The target was a DUF86 domain-containing protein from a Chitinophagaceae bacterium, or possibly one domain of it. Its binding site was a mostly helical surface, with a nonpolar patch bordered by charged side chains and short loops.

Target sequence: MQEGNKDFLYLLRMLEAIGKILFYTKDYVTADAFLFSNHQKDYNASLLLLLHIGEQATKVSSNTKQKFPEIDWKIIKDFRNRVAHDYINVDKLIVFSVIKQQLPVLQNQLILCIKKQIDDNVFLKEELEISKGSIFYEHIDFSKL

The starting design was a 92-residue minibinder: SSFDDDDDDDDDDLDAEILEELSEAFSKILEEYEEAVDDADERYDKAMRRAKKNGDREEQREVNQEYNEEMDKLVEEYAERMQEEKEEILSK

Co-folded model of the target and the binder:
């Protein structure tokens, strides 16, 4: 088991979870539509996926986090902790804003992080083949990594 | 007539006992969800180690696809449980 492959796995899981959230929420224009559609199932599912993103982010090595400080690892962890421990008090308008405004930024930051780590031979480009074909990665041009 | 016409005016003013019950229920559900995800991660690790030892890239894609399908099912199941529990507690 290679040490660098674990960070790559965690980052790819974050990307796939982001892709799922963005796919599930692409047609919601307002926070109210998001919050109350489908008996709040899309809202609850998005929160669980945000929790998953935060959990995977906590597993990323300190070396990778220090190399990519433009990713705000502390905010990701703090938001995950609020969802996990204070779910009922999470501001639903903030959740929608995070999804629509912050997740696309994080997605791009993760793509650039992975590209840099592949270019530096820290990550093995061949590991992307296990993700190829997933609908949740269709917005990512893997040929440019 | 009743002058309690503001009973739906502020969703943030839920009874403290109801909020505590919701918080406890969601904490338990989220803990179970995280344990289920950890179990899925362990199954992925075992299957992926075998697939890599075999040198079989298609088996590796299948392991990844199965993990993603399992995660989708877990998210759907627990999102539904959260909503059902919320509705049950609020309907007391």
């Amino acid at each position: 088991m290679q040490e660098g492959n674990k960070d790559f796995l965690y980052l790819l899981r974050m990307l796939e979870a982001i892709g799922k959230i963005l796919f599930y929420t692409k047609d919601y224009v307002t926070a109210d539509a998001f919050l109350f559609s489908n008996h709040q199932k899309d809202y609850n599912a998005s929160l669980l996926l945000l929790l998953h993103i935060g959990e995977q982010a906590t597993k990323v090595s300190s070396n990778t986090k220090q190399k990519f400080p433009e990713i705000d690892w502390k905010i990701i962890k703090d938001f995950r902790n609020r969802v996990a421990h204070d779910y009922i008090n999470v501001d639903k308008l903030i959740v929608f804003s995070v999804i629509k405004q912050q997740l696309p930024v994080l997605q791009n930051q993760l793509i650039l992080c992975i590209k840099k780590q592949i270019d530096d031979n820290v990550f093995l480009k061949e590991e992307l083949e296990i993700s190829k074909g997933s609908i949740f990665y269709e917005h990512i041009d893997f040929s440019k990594l | 007539s009743s002058f309690d016409d503001d009973d739906d005016d502020d969703d943030d003013d839920l009874d403290a006992e109801i909020l505590e019950e919701l918080s406890e229920a969601f904490s338990k559900i989220l803990e179970e969800y995280e344990e289920a995800v950890d179990d899925a991660d362990e199954r992925y690790d075992k299957a992926m180690r075998r697939a890599k030892k075999n040198g079989d890239r298609e088996e590796q894609r299948e392991v990844n696809q199965e993990y993603n399908e399992e995660m989708d099912k877990l998210v759907e199941e627990y999102a539904e449980r959260m909503q059902e529990e919320k509705e049950e507690i609020l309907s007391k």

Two binder helices lay across the site. The first ran from the target's I88 and Y87, past L48 and L51, to basic residues including K6, R13 and K59. The second returned from the target's I130, past E16 and K20, to A45, N44 and Q40. All structures and changes in binding described here came from computation, not experiment. Each round edited the best design so far, called the template, and was compared with it.

Round 1 combined L19K and S23Q in the first helix, and the design was predicted to bind more tightly. The binder's S23 had made no lasting contact. Q23 hydrogen-bonded to the target's backbone at H85, Y87 and I88 and rested against D86 and I88. K19 only grazed the target's I88 and N89, much as the leucine had grazed I88. Glutamine's longer reach and polar tip offered the likelier explanation, though neither edit was tested alone. Both entered the template.

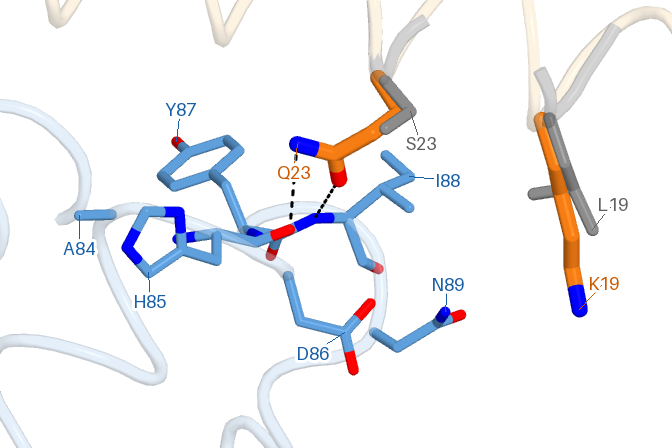
S23Q and L19K beside target residues A84 to N89, with old side chains gray, new ones orange and the target's residues blue. In every panel, a dashed line is a polar contact in that particular model; the text counts only contacts that most of the models share.

Round 2 tried A79L in the second helix, and predicted affinity was far lower. The binder's alanine had nestled against the target's N44 and A45, with a backbone hydrogen bond to N44. Leucine also reached the target's L48, but that bond disappeared, and the binder's V75 lost touch with the target's L49. The bulkier side chain probably wedged apart two closely fitting helices. The edit was dropped.

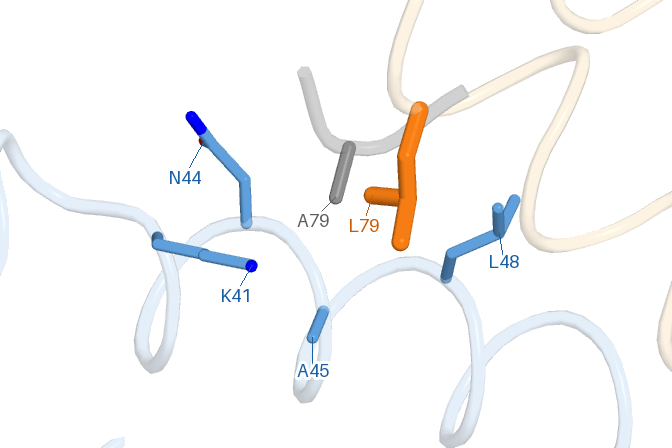
A79L with the target's K41, N44, A45 and L48.

In round 3, D72S left predicted affinity about the same. The second helix traded a salt bridge to the target's K20 for a hydrogen bond to the same lysine, suggesting that a neutral polar partner was enough. The template kept D72.

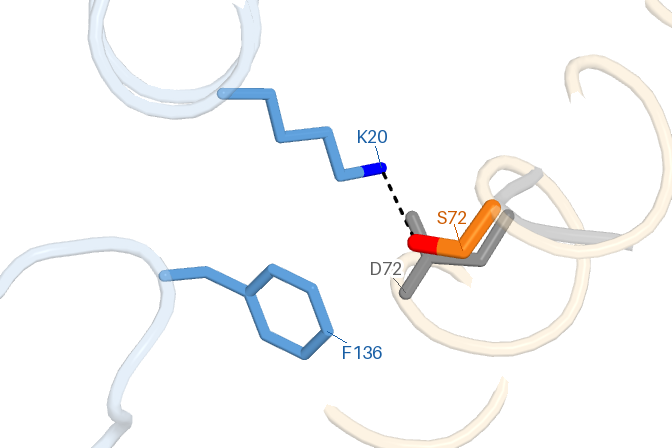
D72S near the target's K20 and F136.

Round 4 introduced L30F, and predicted affinity was higher. In the template, this first-helix leucine had leaned on the target's A84. Phenylalanine kept that contact and spread across the target's L48, L51, V83 and Y87, while the binder's Y78 also settled against L48. The broad ring seemed to fill a nonpolar hollow that leucine had left partly empty. F30 joined K19 and Q23 in the template.

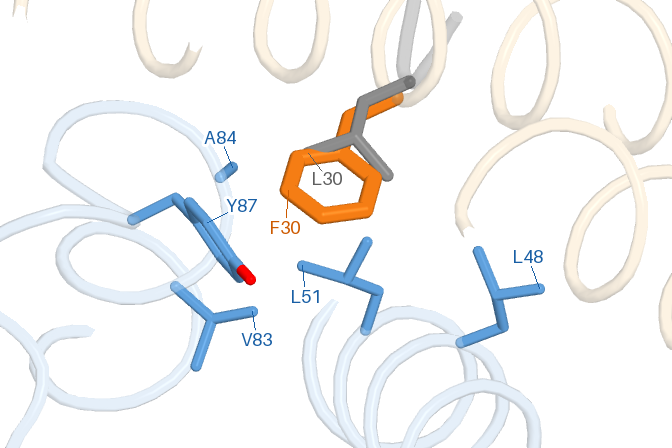
L30F among the target's L48, L51, V83, A84 and Y87.

With Q23W in round 5, the design was predicted to bind far more weakly. Tryptophan still touched the target's I88, but it lost glutamine's hydrogen bonds to the backbone of H85, Y87 and I88. The binder's F30 also slipped away from the target's V83. An amide can both donate and accept hydrogen bonds, and this stretch of backbone apparently needed that more than it needed bulk. Q23 stayed.

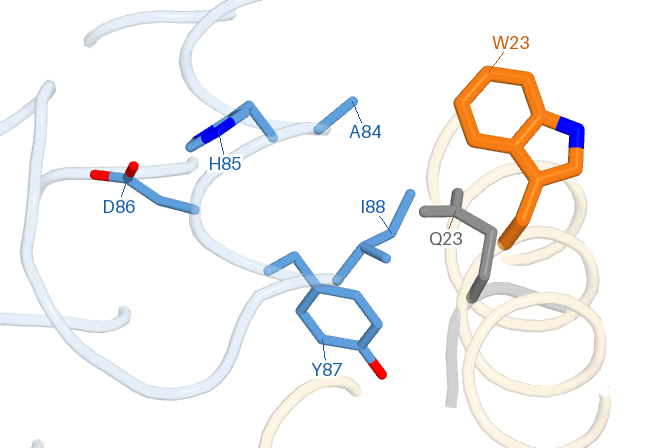
Q23W alongside the target's A84, H85, D86, Y87 and I88.

Round 6 tested D11I, with no appreciable change in predicted binding. Neither side chain engaged the target from this spot early in the first helix, which probably explained why swapping a charge for a hydrophobe mattered so little. The edit was set aside.

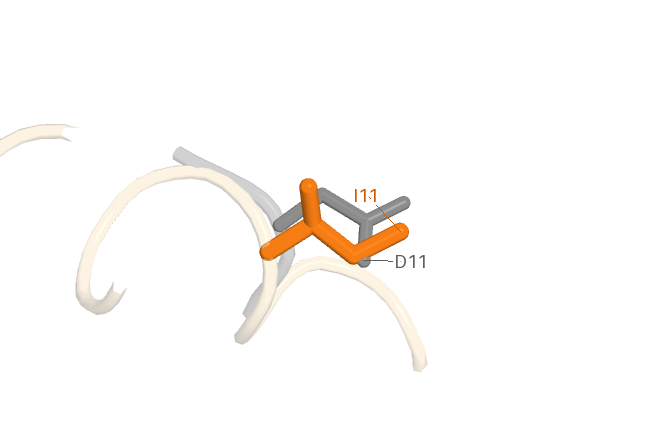
D11I, with no target residue close enough to be drawn.

Round 7 paired Y44H in the first helix with Q83Y in the second, and predicted affinity held roughly level. The binder's H44 kept tyrosine's contact with the target's L9 and added a hydrogen bond to R13. Y83 lay against the target's H39 and Q40 but gave up glutamine's hydrogen bond to N44. Other polar contacts came and went, so gains and losses may have balanced. Neither edit was kept.

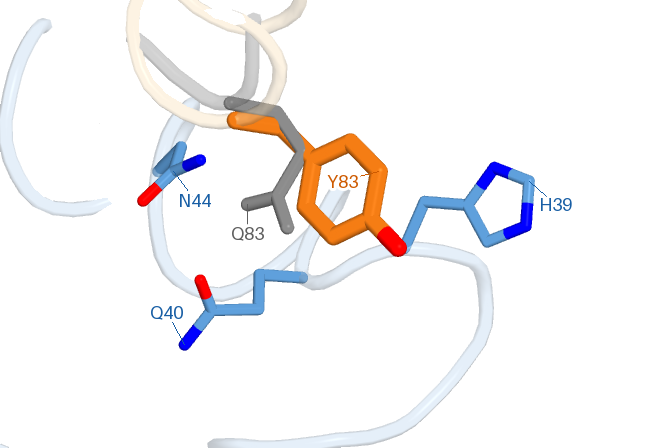
Q83Y near the target's H39, Q40 and N44.

Round 8 took Q83Y alone, and the design was predicted to bind about as tightly as the template. The ring again met the target's H39 and Q40 in place of the bond to N44, and the binder's K86 lost its hydrogen bond to Q40. This loop appeared to accept either an amide or a ring, and the two rounds together suggested that Y44H had done little as well. The template retained Q83.

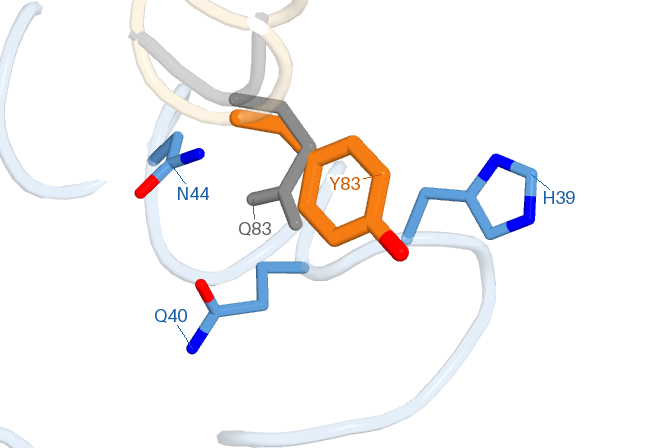
Q83Y as a single edit, with the target's H39, Q40 and N44.

N68R, in round 9, made little difference to predicted affinity. The second-helix asparagine had hydrogen-bonded to the target's E16. Arginine lay against E16 without forming a salt bridge, touched the target's S134 and bonded to the backbone of S131. The binder's R61 meanwhile lost its bond to the backbone of the target's E129. The longer side chain seemed only to redistribute contacts, and it was not adopted.

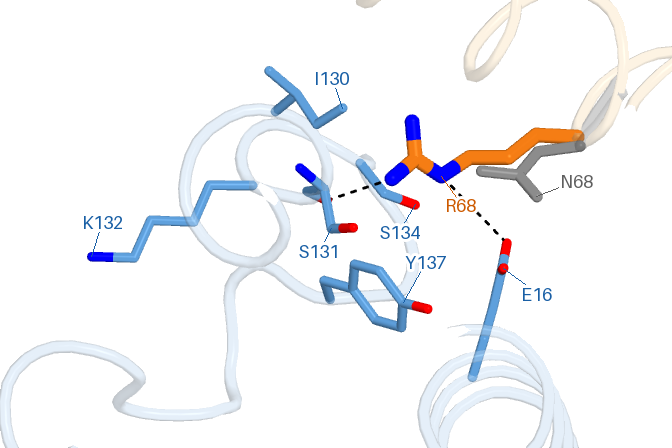
N68R with the target's E16, I130, S131, K132, S134 and Y137.

Round 10 made the edit R57Q, and predicted binding was essentially unchanged. Arginine had rested against the target's E129 from the second helix, whereas glutamine found no regular partner. The binder's Q60 picked up a contact with the target's I130. The E129 contact looked dispensable, but with nothing gained overall, R57 remained.

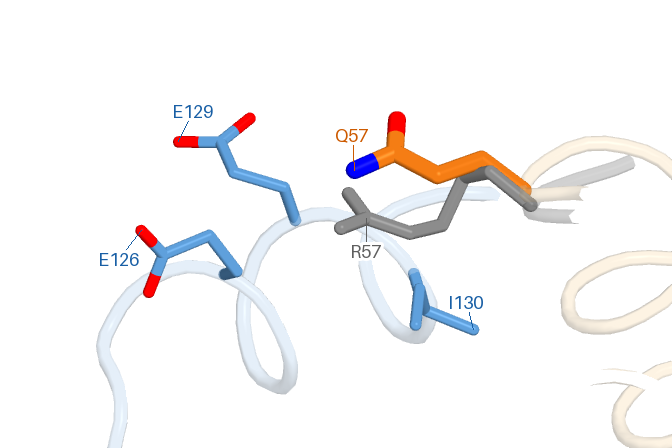
R57Q near the target's E126, E129 and I130.

After N64D in round 11, predicted affinity was again similar. The binder's asparagine had donated a hydrogen bond to the backbone of the target's I130, something a charged aspartate cannot do. D64 stayed against I130 and bonded to the target's Y137 instead, plausibly an even exchange. The template was unaltered.

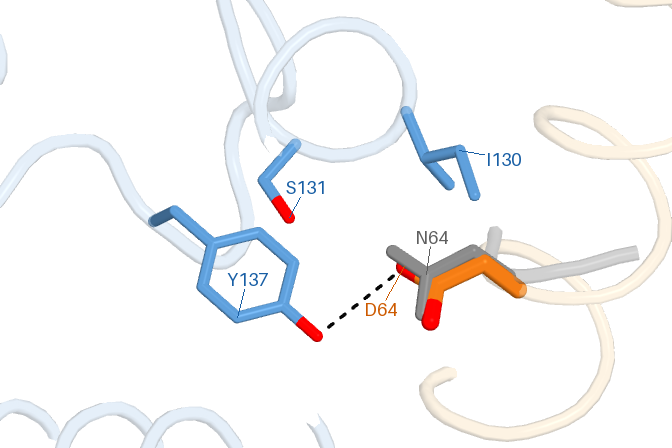
N64D beside the target's I130, S131 and Y137.

Round 12 brought L22M and R57K together, and the design was predicted to bind about as well as before. In the first helix, methionine covered the target's I88 as leucine had, a natural result for a nonpolar side chain of similar size. The binder's K57, like glutamine before it, let go of the target's E129. Neither edit was carried forward.

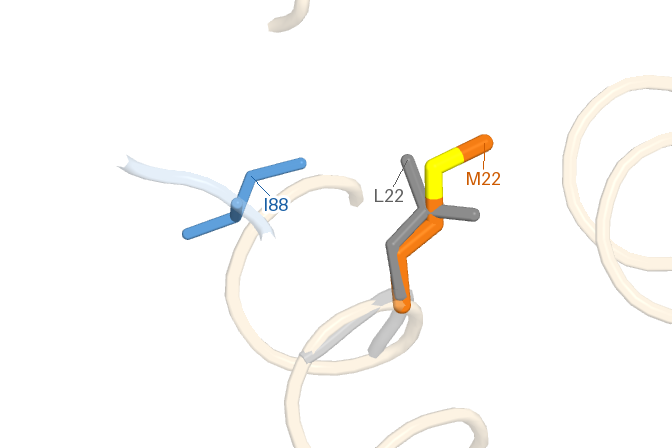
L22M next to the target's I88.

In round 13, F26W and Y33T were made in the first helix, and predicted affinity fell sharply. The binder's F26 had sat against the target's Y87. Tryptophan extended to the target's L47, L48 and L51 and hydrogen-bonded to the backbone of V83. The binder's Y33 had covered the target's L48 and L51 and bonded to the backbone of L48, whereas threonine only brushed L48.

Between the edited positions, the binder's F30 lost its contacts with the target's L48, V83 and Y87. Tryptophan may have crowded it out, threonine may have left the patch uncovered, or both. The blame could not be divided, and both edits were discarded.

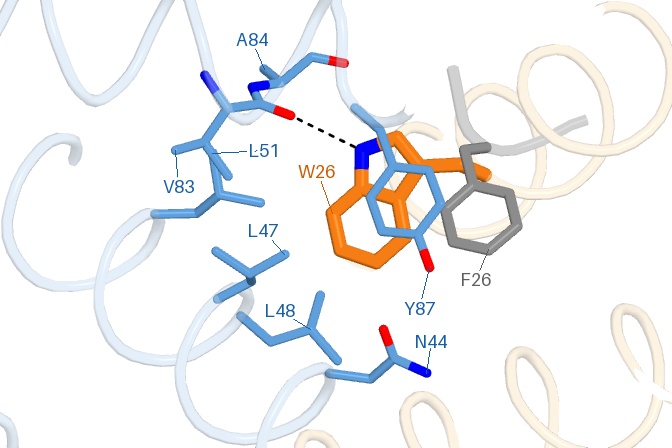
F26W among the target's N44, L47, L48, L51, V83, A84 and Y87.

Round 14 tried D72N, which barely moved predicted affinity. Like serine, the binder's asparagine replaced the salt bridge to the target's K20 with a hydrogen bond. That strengthened the inference that a negative charge was optional here, and D72 was left in place.

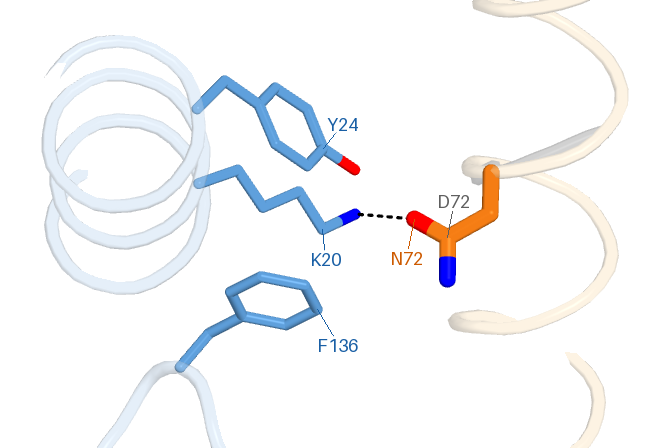
D72N with the target's K20, Y24 and F136.

Round 15 tested N68Y, and the design was predicted to bind neither more tightly nor more weakly. Tyrosine lay against the target's E16 and Y137, moving the hydrogen bond from the former to the latter. The binder's R61 and N64 lost their bonds to the target's backbone at E129 and I130, perhaps offsetting the added surface. N68 stayed.

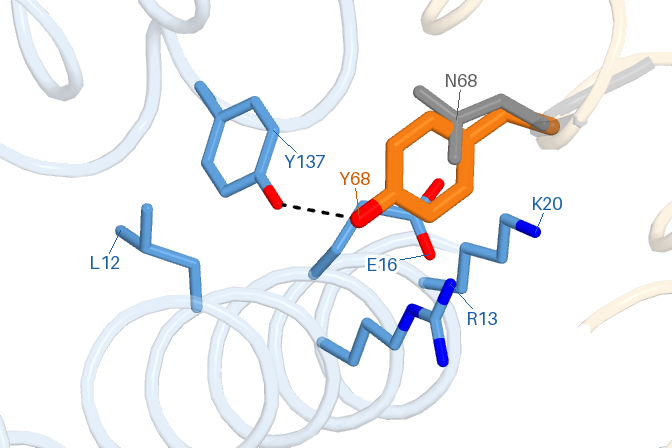
N68Y near the target's L12, R13, E16, K20 and Y137.

For V75I and A79S in round 16, predicted affinity was close to the template's. The binder's I75 met the same target residues as valine: A45, L48 and L49. S79 stayed against the target's N44, though without alanine's backbone hydrogen bond or its contact with A45. Since that bond could go with little overall cost, leucine's bulk looked the likelier problem in round 2. The pair was not retained.

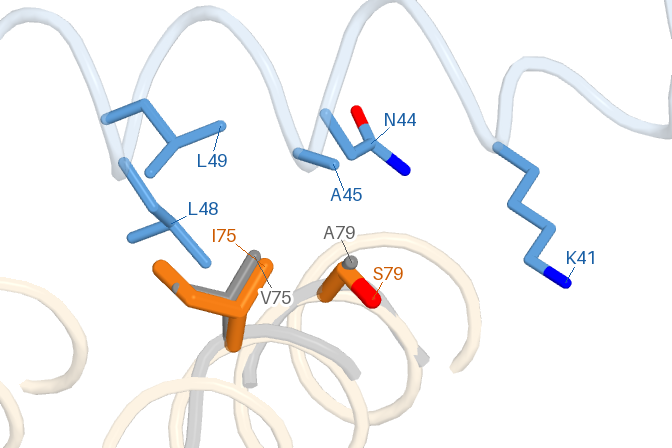
V75I and A79S facing the target's K41, N44, A45, L48 and L49.

Round 17 combined K52R with N68H, and predicted binding stayed much the same. Arginine preserved the first helix's salt bridge to the target's E127. The binder's H68 touched the target's E16, F136 and Y137 and, like tyrosine, bonded to Y137 instead of E16. Position 68 seemed roomy enough for varied side chains without rewarding any of those tried. Both edits were left out.

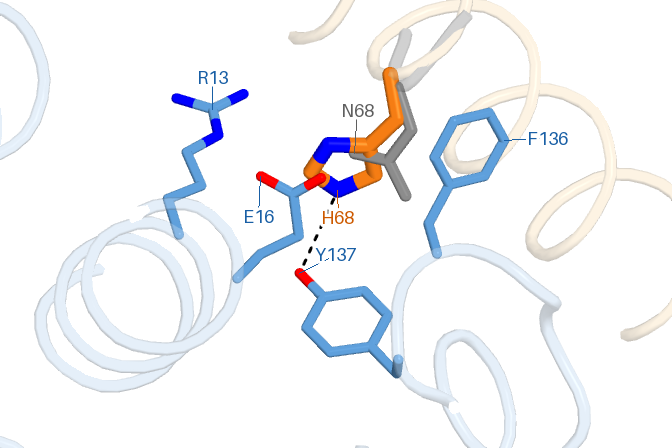
N68H with the target's R13, E16, F136 and Y137.

Round 18 placed R57L and Q60M in the second helix, with no clear shift in predicted affinity. Leucine kept arginine's contact with the target's E129 and added I130, while methionine settled against I130, which glutamine had only skimmed. This extra nonpolar contact may have been too exposed to count for much. The template stood.

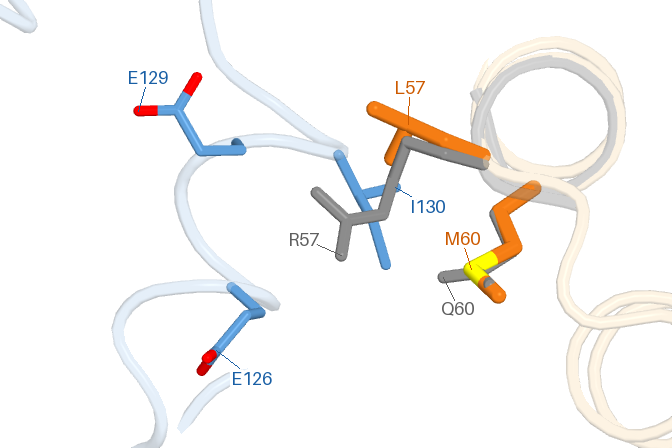
R57L and Q60M beside the target's E126, E129 and I130.

The best design overall came from round 4 and carried L19K, S23Q and L30F. It had a confidently modelled interface and was predicted to bind more tightly than the starting design.

Final sequence: SSFDDDDDDDDDDLDAEIKEELQEAFSKIFEEYEEAVDDADERYDKAMRRAKKNGDREEQREVNQEYNEEMDKLVEEYAERMQEEKEEILSK

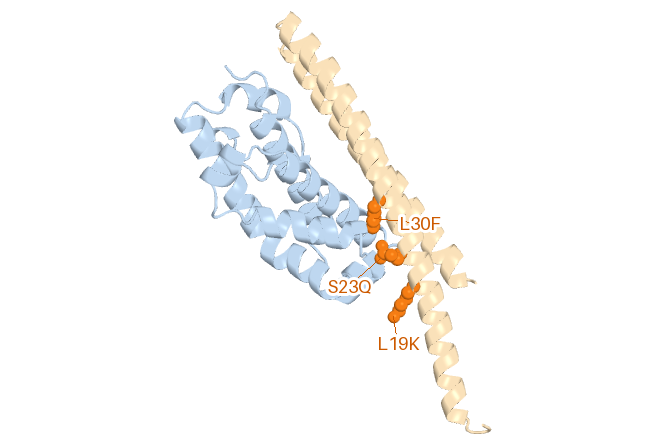
The whole final complex, with the target pale blue, the binder pale orange and side chains that differ from the start as orange spheres.

The predictions favored a binder that filled the target's nonpolar patch and satisfied the backbone beside it. That meant phenylalanine at binder position 30, against the target's L48, L51, V83, A84 and Y87, and glutamine at position 23, bonding to the backbone of H85, Y87 and I88. The binder's F26 and Y33 were best kept around F30. In the second helix, position 79 suited a small residue facing the target's N44 and A45, with valine or isoleucine at binder position 75.

Around that core, the predictions were permissive. Binder position 22 took leucine or methionine, position 72 took charged or neutral polar partners for the target's K20, and edits at binder positions 57, 60, 64, 68 and 83 rearranged contacts without benefit. What the predictions disfavored was leucine at 79, tryptophan at 23, and F26W combined with Y33T. On this target, a larger side chain appeared to help only where there was a hollow to fill or a hydrogen-bond partner to reach.